# Side-chain swaps in a nanobody against archaeal ribonuclease P protein component 2

The starting design is a nanobody (VHH) modelled against ribonuclease P protein component 2 from Archaea. All structures and binding outcomes here are computed predictions, not assay measurements.

Target sequence: MILPSSRHKKRYIYFEVISDEKVFKDEVKKGIYDTALRFLGEDGFSKAGIQIVNDNIIRVDSQYKDTMIAVLSLVRRIGEKQIVINTLKTSGSIKKLAKNEVLKKDGKRFSQ

Starting nanobody: EVQLVESGGGLVQAGGSLRLSCVASGINDRTSAIAWYRQPPGNERDWVATIASGEKRIADSVKGRFTVSRDNAKNTLYLQMNSLEPEDTATYYCWDLIRKIWGQGTLVTVSS

Structure prediction before any mutation:
Amino acid sequence: MILPSSRHKKRYIYFEVISDEKVFKDEVKKGIYDTALRFLGEDGFSKAGIQIVNDNIIRVDSQYKDTMIAVLSLVRRIGEKQIVINTLKTSGSIKKLAKNEVLKKDGKRFSQ
Amino acid sequence: EVQLVESGGGLVQAGGSLRLSCVASGINDRTSAIAWYRQPPGNERDWVATIASGEKRIADSVKGRFTVSRDNAKNTLYLQMNSLEPEDTATYYCWDLIRKIWGQGTLVTVSS
């Protein structure tokens, strides 16, 4: 039996959220999904395979990596709050992103 | 057919300026959601700027030095690059978010 997941290449995008105000994780998730749906439409949104796999990592179908980075750059508001989402790194392996997040702790790391 | 063509790259000394162009041909409305990326030698493509529906975003690493603009009459996007540094050396690409189309790229080399 062929494993379906082995036929779909995935990319993981590590991002940070910058805001002057507290922004909750669910608000960020909704803002990302709403923005992606607005720019990609229902068909593109479905094909992108967007999944927020933890607070700061998004999994997408690999051919949508650059699209999703651009979409993240367009997220500006969550409700009344102004935010900026910066893409910091991408990888085909979530393990590499988690390791790099720990190694970059003395830099900027923002929770939502 | 639909194509994105970048131009304006070249060799420039550190501190110099270049203006890149991205011309969209074959469609009239495809400049509405375009991003600039760059690929340094031996590295993955990094996001630089996005322009969509009147929104503009610039990567923090080049903020204050690069600006993005658009001429809708010519279906052309511009990336103005000032105060260039050797680290800006890369092939610069434009990317259509909706059609997932890359241009062929234009090489920028910044010498120290």

Numbering is sequential along each chain, not by an antibody scheme. The nanobody lies along a target helix that includes Asp66, Thr67, Ala70, Ser73 and Leu74. Framework Tyr37, Trp47 and Trp102 rest against this stretch, while framework Glu44 and Asp60 reach target Arg11 and Asn86. CDR2 covers target Phe39, Ser73, Leu74 and Arg76, and CDR3 meets target Tyr64, Thr67 and Ala70.

Each variant is built from, and compared with, the working design, the best so far.

## 1. D29V/E55I/I98V/K100P

Together, D29V/E55I/I98V/K100P are predicted to strengthen binding and are carried forward. In CDR2, Ile55 trades glutamate's salt bridge with target Arg76 for nonpolar contact with Leu74, still touching Arg76. In CDR3, Pro100 gives up lysine's hydrogen bond to target Tyr64 and only grazes Thr67. Positions 29 and 98 make little or no contact before or after. Framework Arg45 gains a salt bridge with target Asp66. No swap can be credited alone.

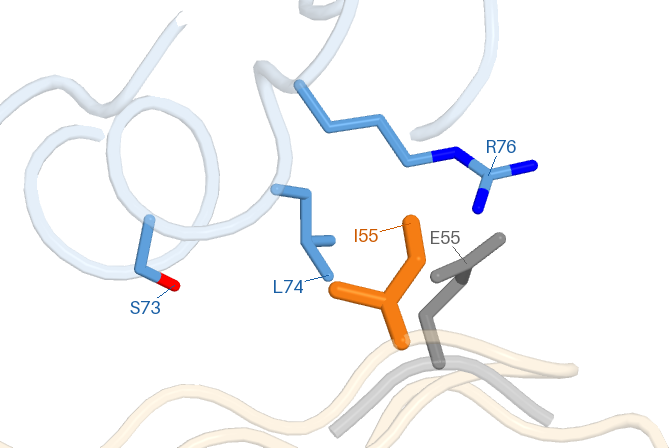
E55I near target Ser73, Leu74 and Arg76, with the old side chain gray, the new one orange and target residues blue. Throughout, dashed lines are the polar contacts of just the one model drawn; the description keeps to bonds found in a majority of the models.

## 2. W95L/L97R

The CDR3 pair W95L/L97R ranks far lower, and the model cannot place it reliably. Trp95 had covered target Asp66 and Thr67, and Leu97 had met Ala70. Losing the ring or adding charge at a nonpolar contact could be responsible.

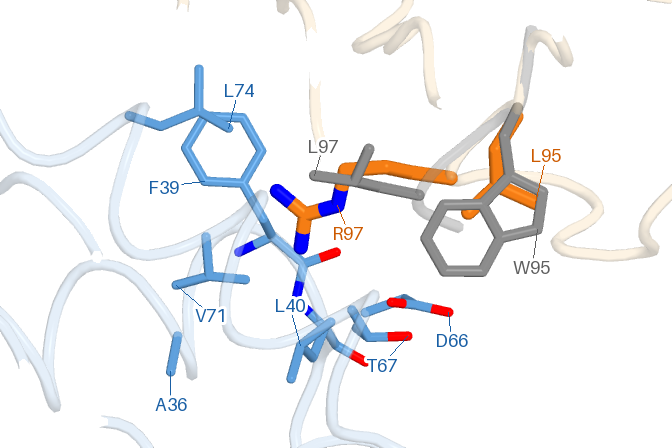
W95L/L97R overlaid on the earlier pose, with target Asp66, Thr67 and Leu74.

## 3. N28T/I55E

N28T/I55E leaves predicted binding about unchanged, so the working design stays. Position 28 in CDR1 has no lasting contact either way. Glu55 regains the salt bridge to target Arg76 but loses Leu74, suggesting a roughly even trade.

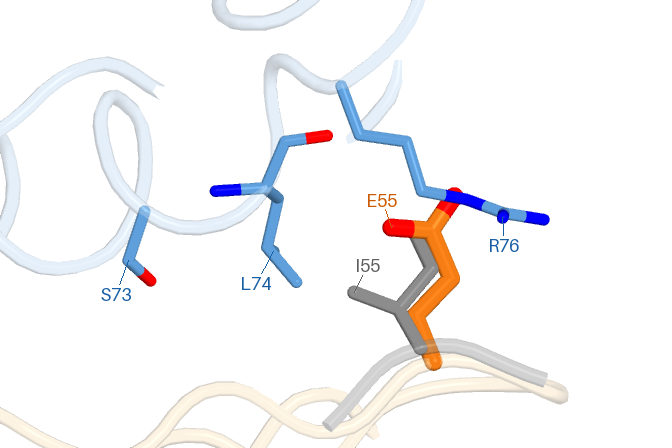
I55E beside target Ser73, Leu74 and Arg76.

## 4. A52P

A52P is expected to reduce affinity sharply, and no dependable pose emerges. Ala52 in CDR2 nestles against target Phe39 and Leu74. Proline may crowd this spot or distort the loop backbone.

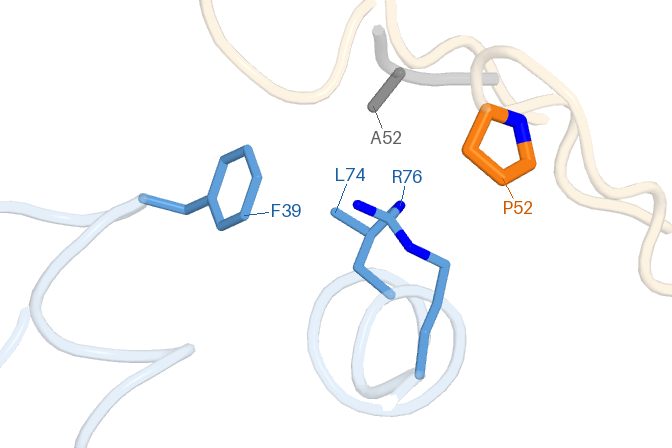
A52P with target Phe39, Leu74 and Arg76.

## 5. A52R/R57M/L97I/V98S

With A52R/R57M/L97I/V98S, the design comes out far behind in the prediction, its placement uncertain. Arginine is a large, charged replacement for an alanine facing target Phe39 and Leu74, and methionine cannot make Arg57's side-chain hydrogen bonds. The CDR3 swaps may also contribute.

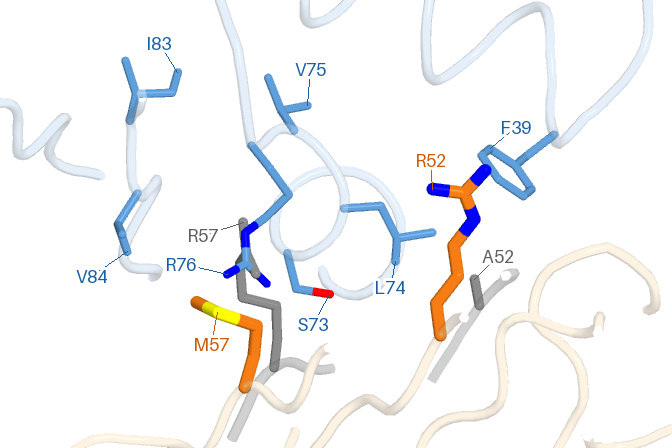
A52R/R57M near target Phe39, Ser73, Leu74 and Arg76.

## 6. R57W

By the model, R57W is much less likely to bind and has no settled pose. Arg57 in CDR2 lies against target Ser73 and hydrogen-bonds to its backbone. A broad, rigid indole may not fit where a flexible chain does.

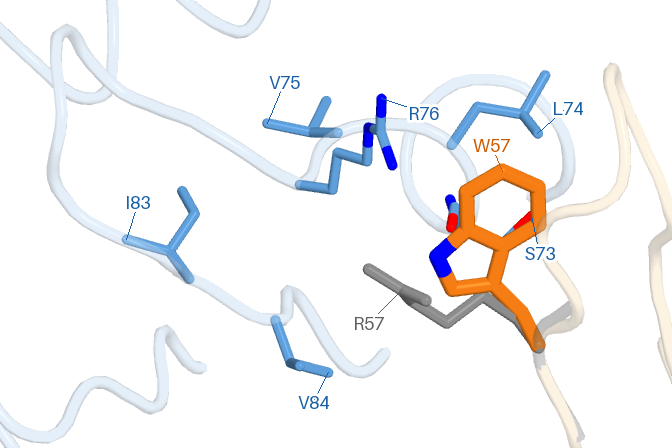
R57W overlaid on the earlier pose, with target Ser73, Arg76 and Val84.

## 7. L97S/P100G

L97S/P100G is predicted to weaken binding greatly, leaving the complex ill-defined. Serine offers less nonpolar surface to target Ala70 than leucine, and glycine may loosen CDR3 where proline skimmed target Thr67. Their effects cannot be separated.

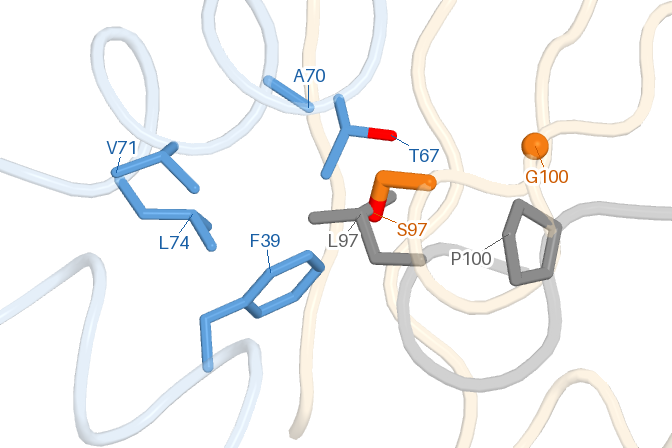
L97S/P100G with target Thr67, Ala70 and Leu74.

## 8. A33P/P100L

A33P/P100L comes out far ahead in the prediction and becomes the working design. Leu100 reaches target Gln63 and Tyr64, whereas proline only brushed Thr67. In CDR1, Pro33 touches target Phe39 more lightly than alanine did. Binder Trp95 and the Leu97 backbone gain hydrogen bonds to target Thr67, although Glu44 loses its salt bridges to target Arg11 and Lys65. A better-seated CDR3 is a plausible explanation, but neither swap is isolated.

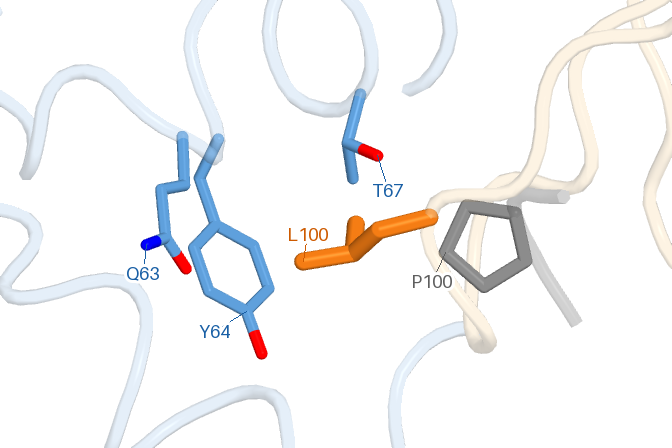
P100L beside target Gln63, Tyr64 and Thr67.

## 9. T50K

T50K ranks far lower, with no trustworthy pose. Thr50 in CDR2 hydrogen-bonds to target Ser73 and touches Leu74. Long, charged lysine probably cannot reproduce this compact polar and nonpolar fit.

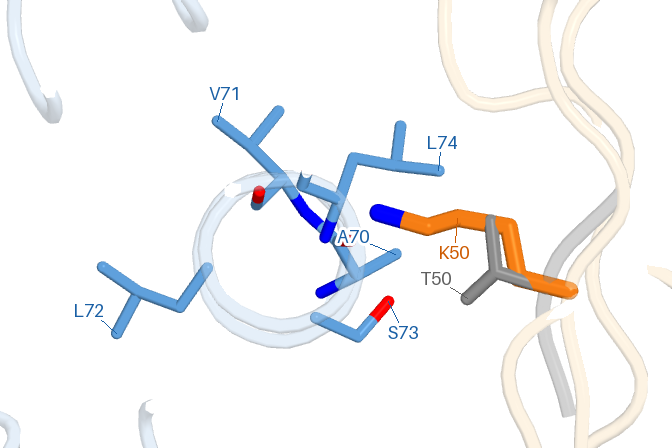
T50K overlaid on the earlier pose, with target Ala70, Ser73 and Leu74.

## 10. L97F

A large drop in affinity is expected for L97F. Phenylalanine keeps leucine's contacts with target Thr67 and Ala70 and adds Val71 and Leu74, while Glu44 regains target Arg11. However, Trp95 loses its hydrogen bond to target Thr67, and Val98 loses a contact with Leu40. The larger ring may unsettle its CDR3 neighbours despite touching more of the target.

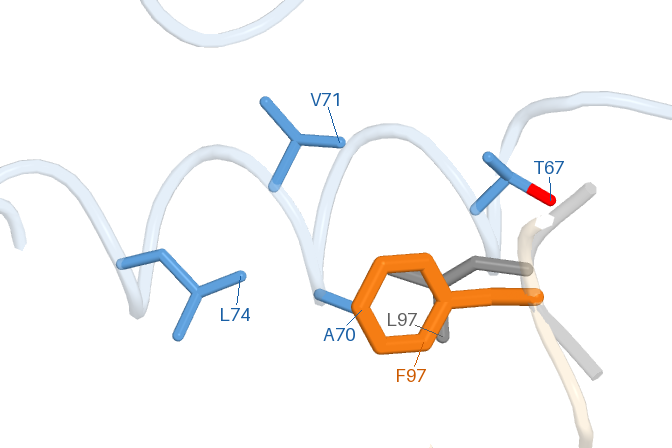
L97F among target Thr67, Ala70, Val71 and Leu74.

## 11. W95Y

W95Y is expected to enhance affinity and is kept. Like tryptophan, tyrosine lies against target Asp66 and hydrogen-bonds to Thr67, but it also fits closely against Thr67. The smaller ring may sit better on the helix, even though Val98's contact with target Leu40 fades.

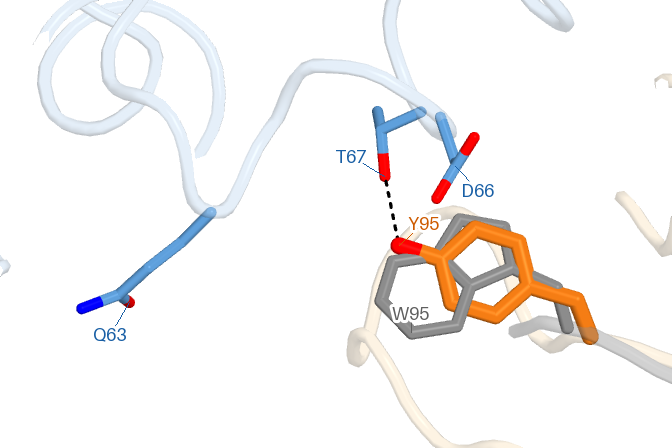
W95Y with target Gln63, Asp66 and Thr67.

## 12. L97H

The model finds L97H much less likely to bind and cannot position it with confidence. Leu97 had rested against target Thr67 and Ala70. Histidine's flat, polar ring may suit this patch poorly in both shape and chemistry.

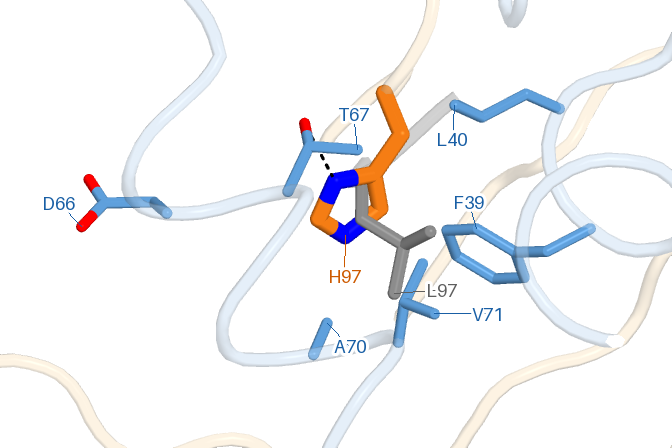
L97H near target Thr67, Ala70 and Val71.

## 13. Y95N

Y95N is predicted to weaken binding. Asparagine, apparently too short, keeps none of tyrosine's contacts with target Asp66 and Thr67, and Leu97 also loses its packing against Thr67. New framework contacts from Glu44 and Arg45 to target Lys65 and Asp66 do not compensate.

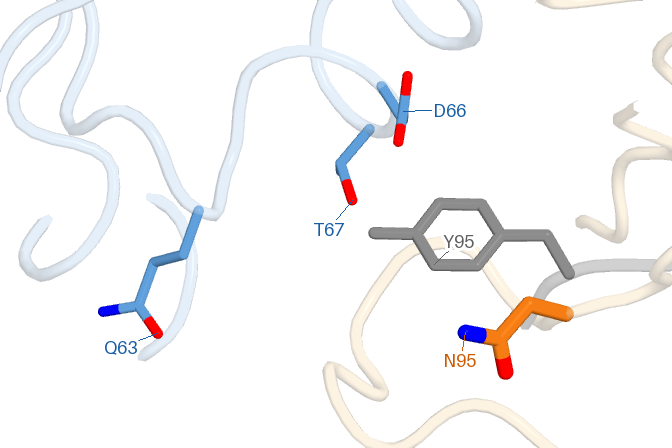
Y95N with target Gln63, Asp66 and Thr67.

## 14. Y95W/V98P

Y95W/V98P falls far behind in the prediction. Trp95 retains the hydrogen bond to target Thr67, and Pro98 makes firmer contact with target Leu40 than valine did. Yet the Leu97 backbone bond to target Thr67 disappears, as do the contacts of framework Asp60 and Trp102, despite gains at Arg45 and Trp47. The loss exceeds the gain in variant 11, suggesting that proline adds a cost, perhaps by reshaping CDR3.

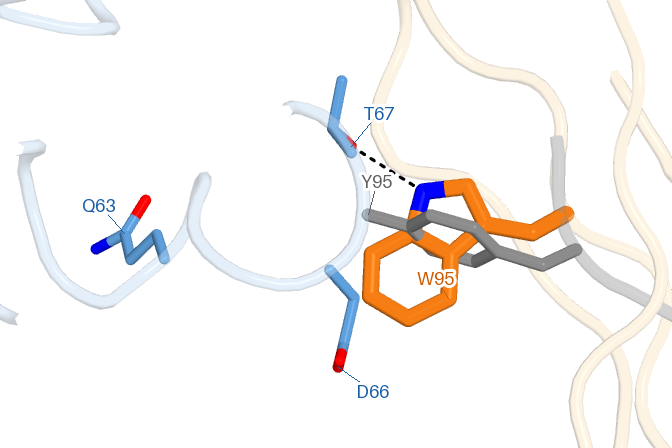
Y95W beside target Gln63, Asp66 and Thr67.

## 15. I55D/L97N

I55D/L97N ranks much lower. Asp55 forms a salt bridge with target Arg76 but leaves Leu74, while Asn97 holds target Thr67 but leaves Ala70. Because a similar trade at position 55 appeared neutral in variant 3, the polar residue at 97 is the likelier cause.

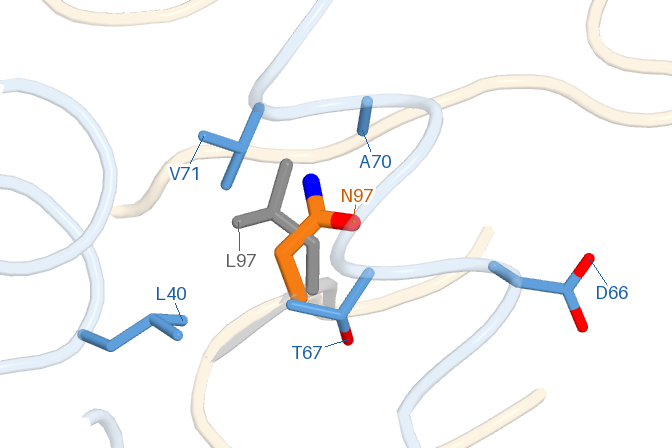
L97N near target Thr67, Ala70 and Val71.

## 16. R57E

Predicted affinity is essentially unchanged by R57E, and Arg57 is retained. Glutamate loses the hydrogen bond to the target Ser73 backbone but still touches that residue and forms a salt bridge with Arg76. Binder Asp60 lets go of target Asn86. These changes may cancel, so a positive charge seems dispensable here.

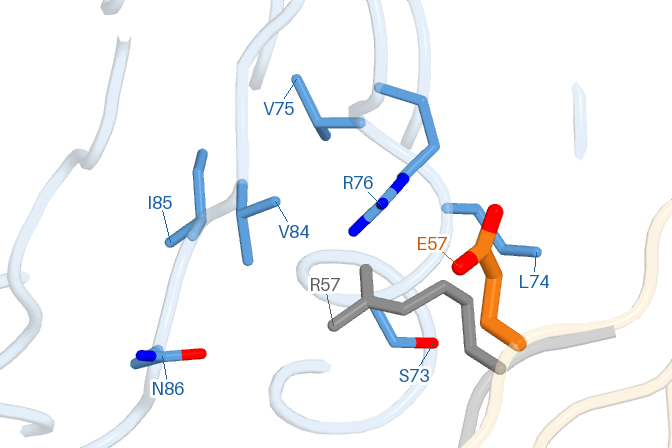
R57E with target Ser73, Arg76 and Asn86.

## 17. P33I/Y95F/L97F/L100N

P33I/Y95F/L97F/L100N is predicted to weaken binding severely, and its docking is uncertain. Phe95 lacks a hydroxyl for target Thr67, Asn100 puts a polar group where leucine met target Gln63 and Tyr64, and Ile33 alters the side chain facing target Phe39. L97F was already costly alone, so the other swaps cannot be judged.

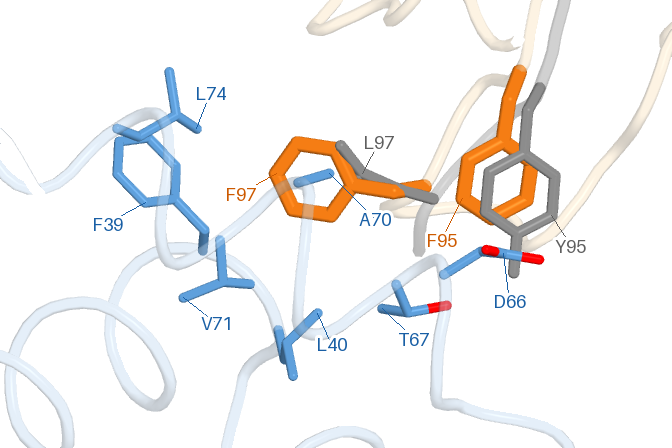
Y95F/L97F near target Asp66, Thr67, Ala70 and Leu74.

## 18. Y95H/L97F

Y95H/L97F comes out behind in the prediction. His95 only grazes target Thr67, losing tyrosine's hydrogen bond and its contact with Asp66. Phe97 extends to target Leu74, and Leu100 slips off target Gln63. The contacts do not explain why the drop is milder than for L97F in variant 10.

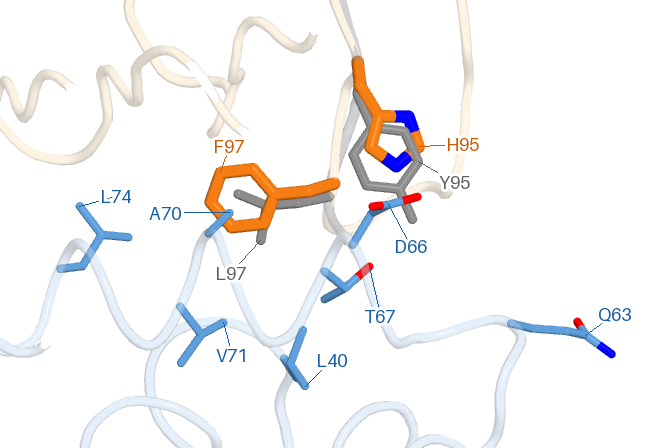
Y95H/L97F with target Asp66, Thr67, Ala70 and Leu74.

## 19. T50N/R57M

By the model, T50N/R57M is far less likely to bind. Asn50 keeps the hydrogen bond to target Ser73 but loses Leu74. Met57 touches target Ser73 and Arg76 without arginine's hydrogen bond, and Ile55 loses both Leu74 and Arg76. CDR2's grip appears to loosen, though neither swap can be singled out.

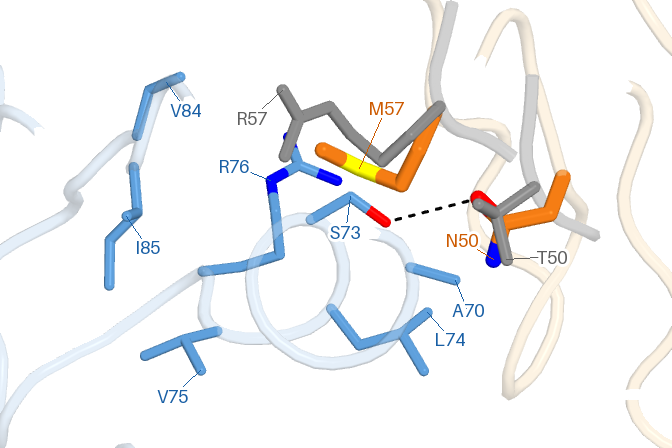
T50N/R57M near target Ser73, Leu74 and Arg76.

## The final design and what the target wants

The best design is variant 11, which carries D29V/A33P/E55I/W95Y/I98V/K100L relative to the start. It ranks far higher than the starting design, and its interface is predicted with confidence.

Final nanobody: EVQLVESGGGLVQAGGSLRLSCVASGINVRTSPIAWYRQPPGNERDWVATIASGIKRIADSVKGRFTVSRDNAKNTLYLQMNSLEPEDTATYYCYDLVRLIWGQGTLVTVSS

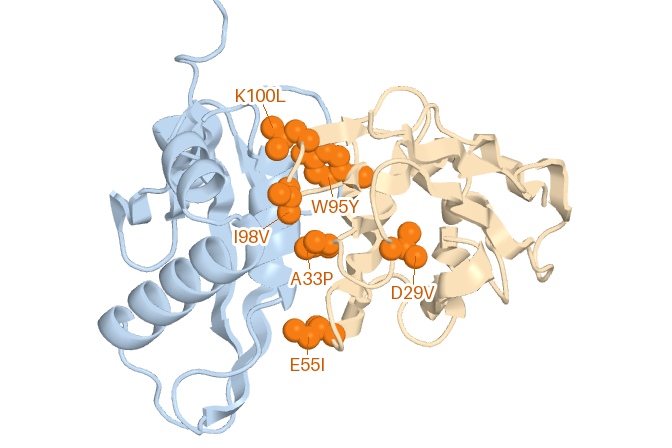
The final complex, with the target pale blue, the binder pale orange and side chains that differ from the start as orange spheres.

The predictions favor a close fit along the target helix from Asp66 to Leu74. In CDR3, they prefer tyrosine at 95, a ring that also hydrogen-bonds to target Thr67. They favor leucine at 97, against target Thr67 and Ala70, with its backbone bonded to Thr67. Leu100, against target Gln63 and Tyr64, is favored together with Pro33 beside target Phe39.

In CDR2, the model prefers compact residues: Thr50 for target Ser73 and Leu74, and Ala52 for target Phe39 and Leu74. Positions near target Arg76 look more tolerant, accepting isoleucine or glutamate at 55 and arginine or glutamate at 57. Framework Tyr37, Trp47, Asp60 and Trp102 complete the interface but are untested.

The predictions argue against aromatic or polar replacements at 97, asparagine at 95, lysine at 50, proline at 52 and probably 98, and tryptophan at 57. Added salt bridges or nonpolar contacts bring no predicted benefit when the hold on target Thr67 suffers.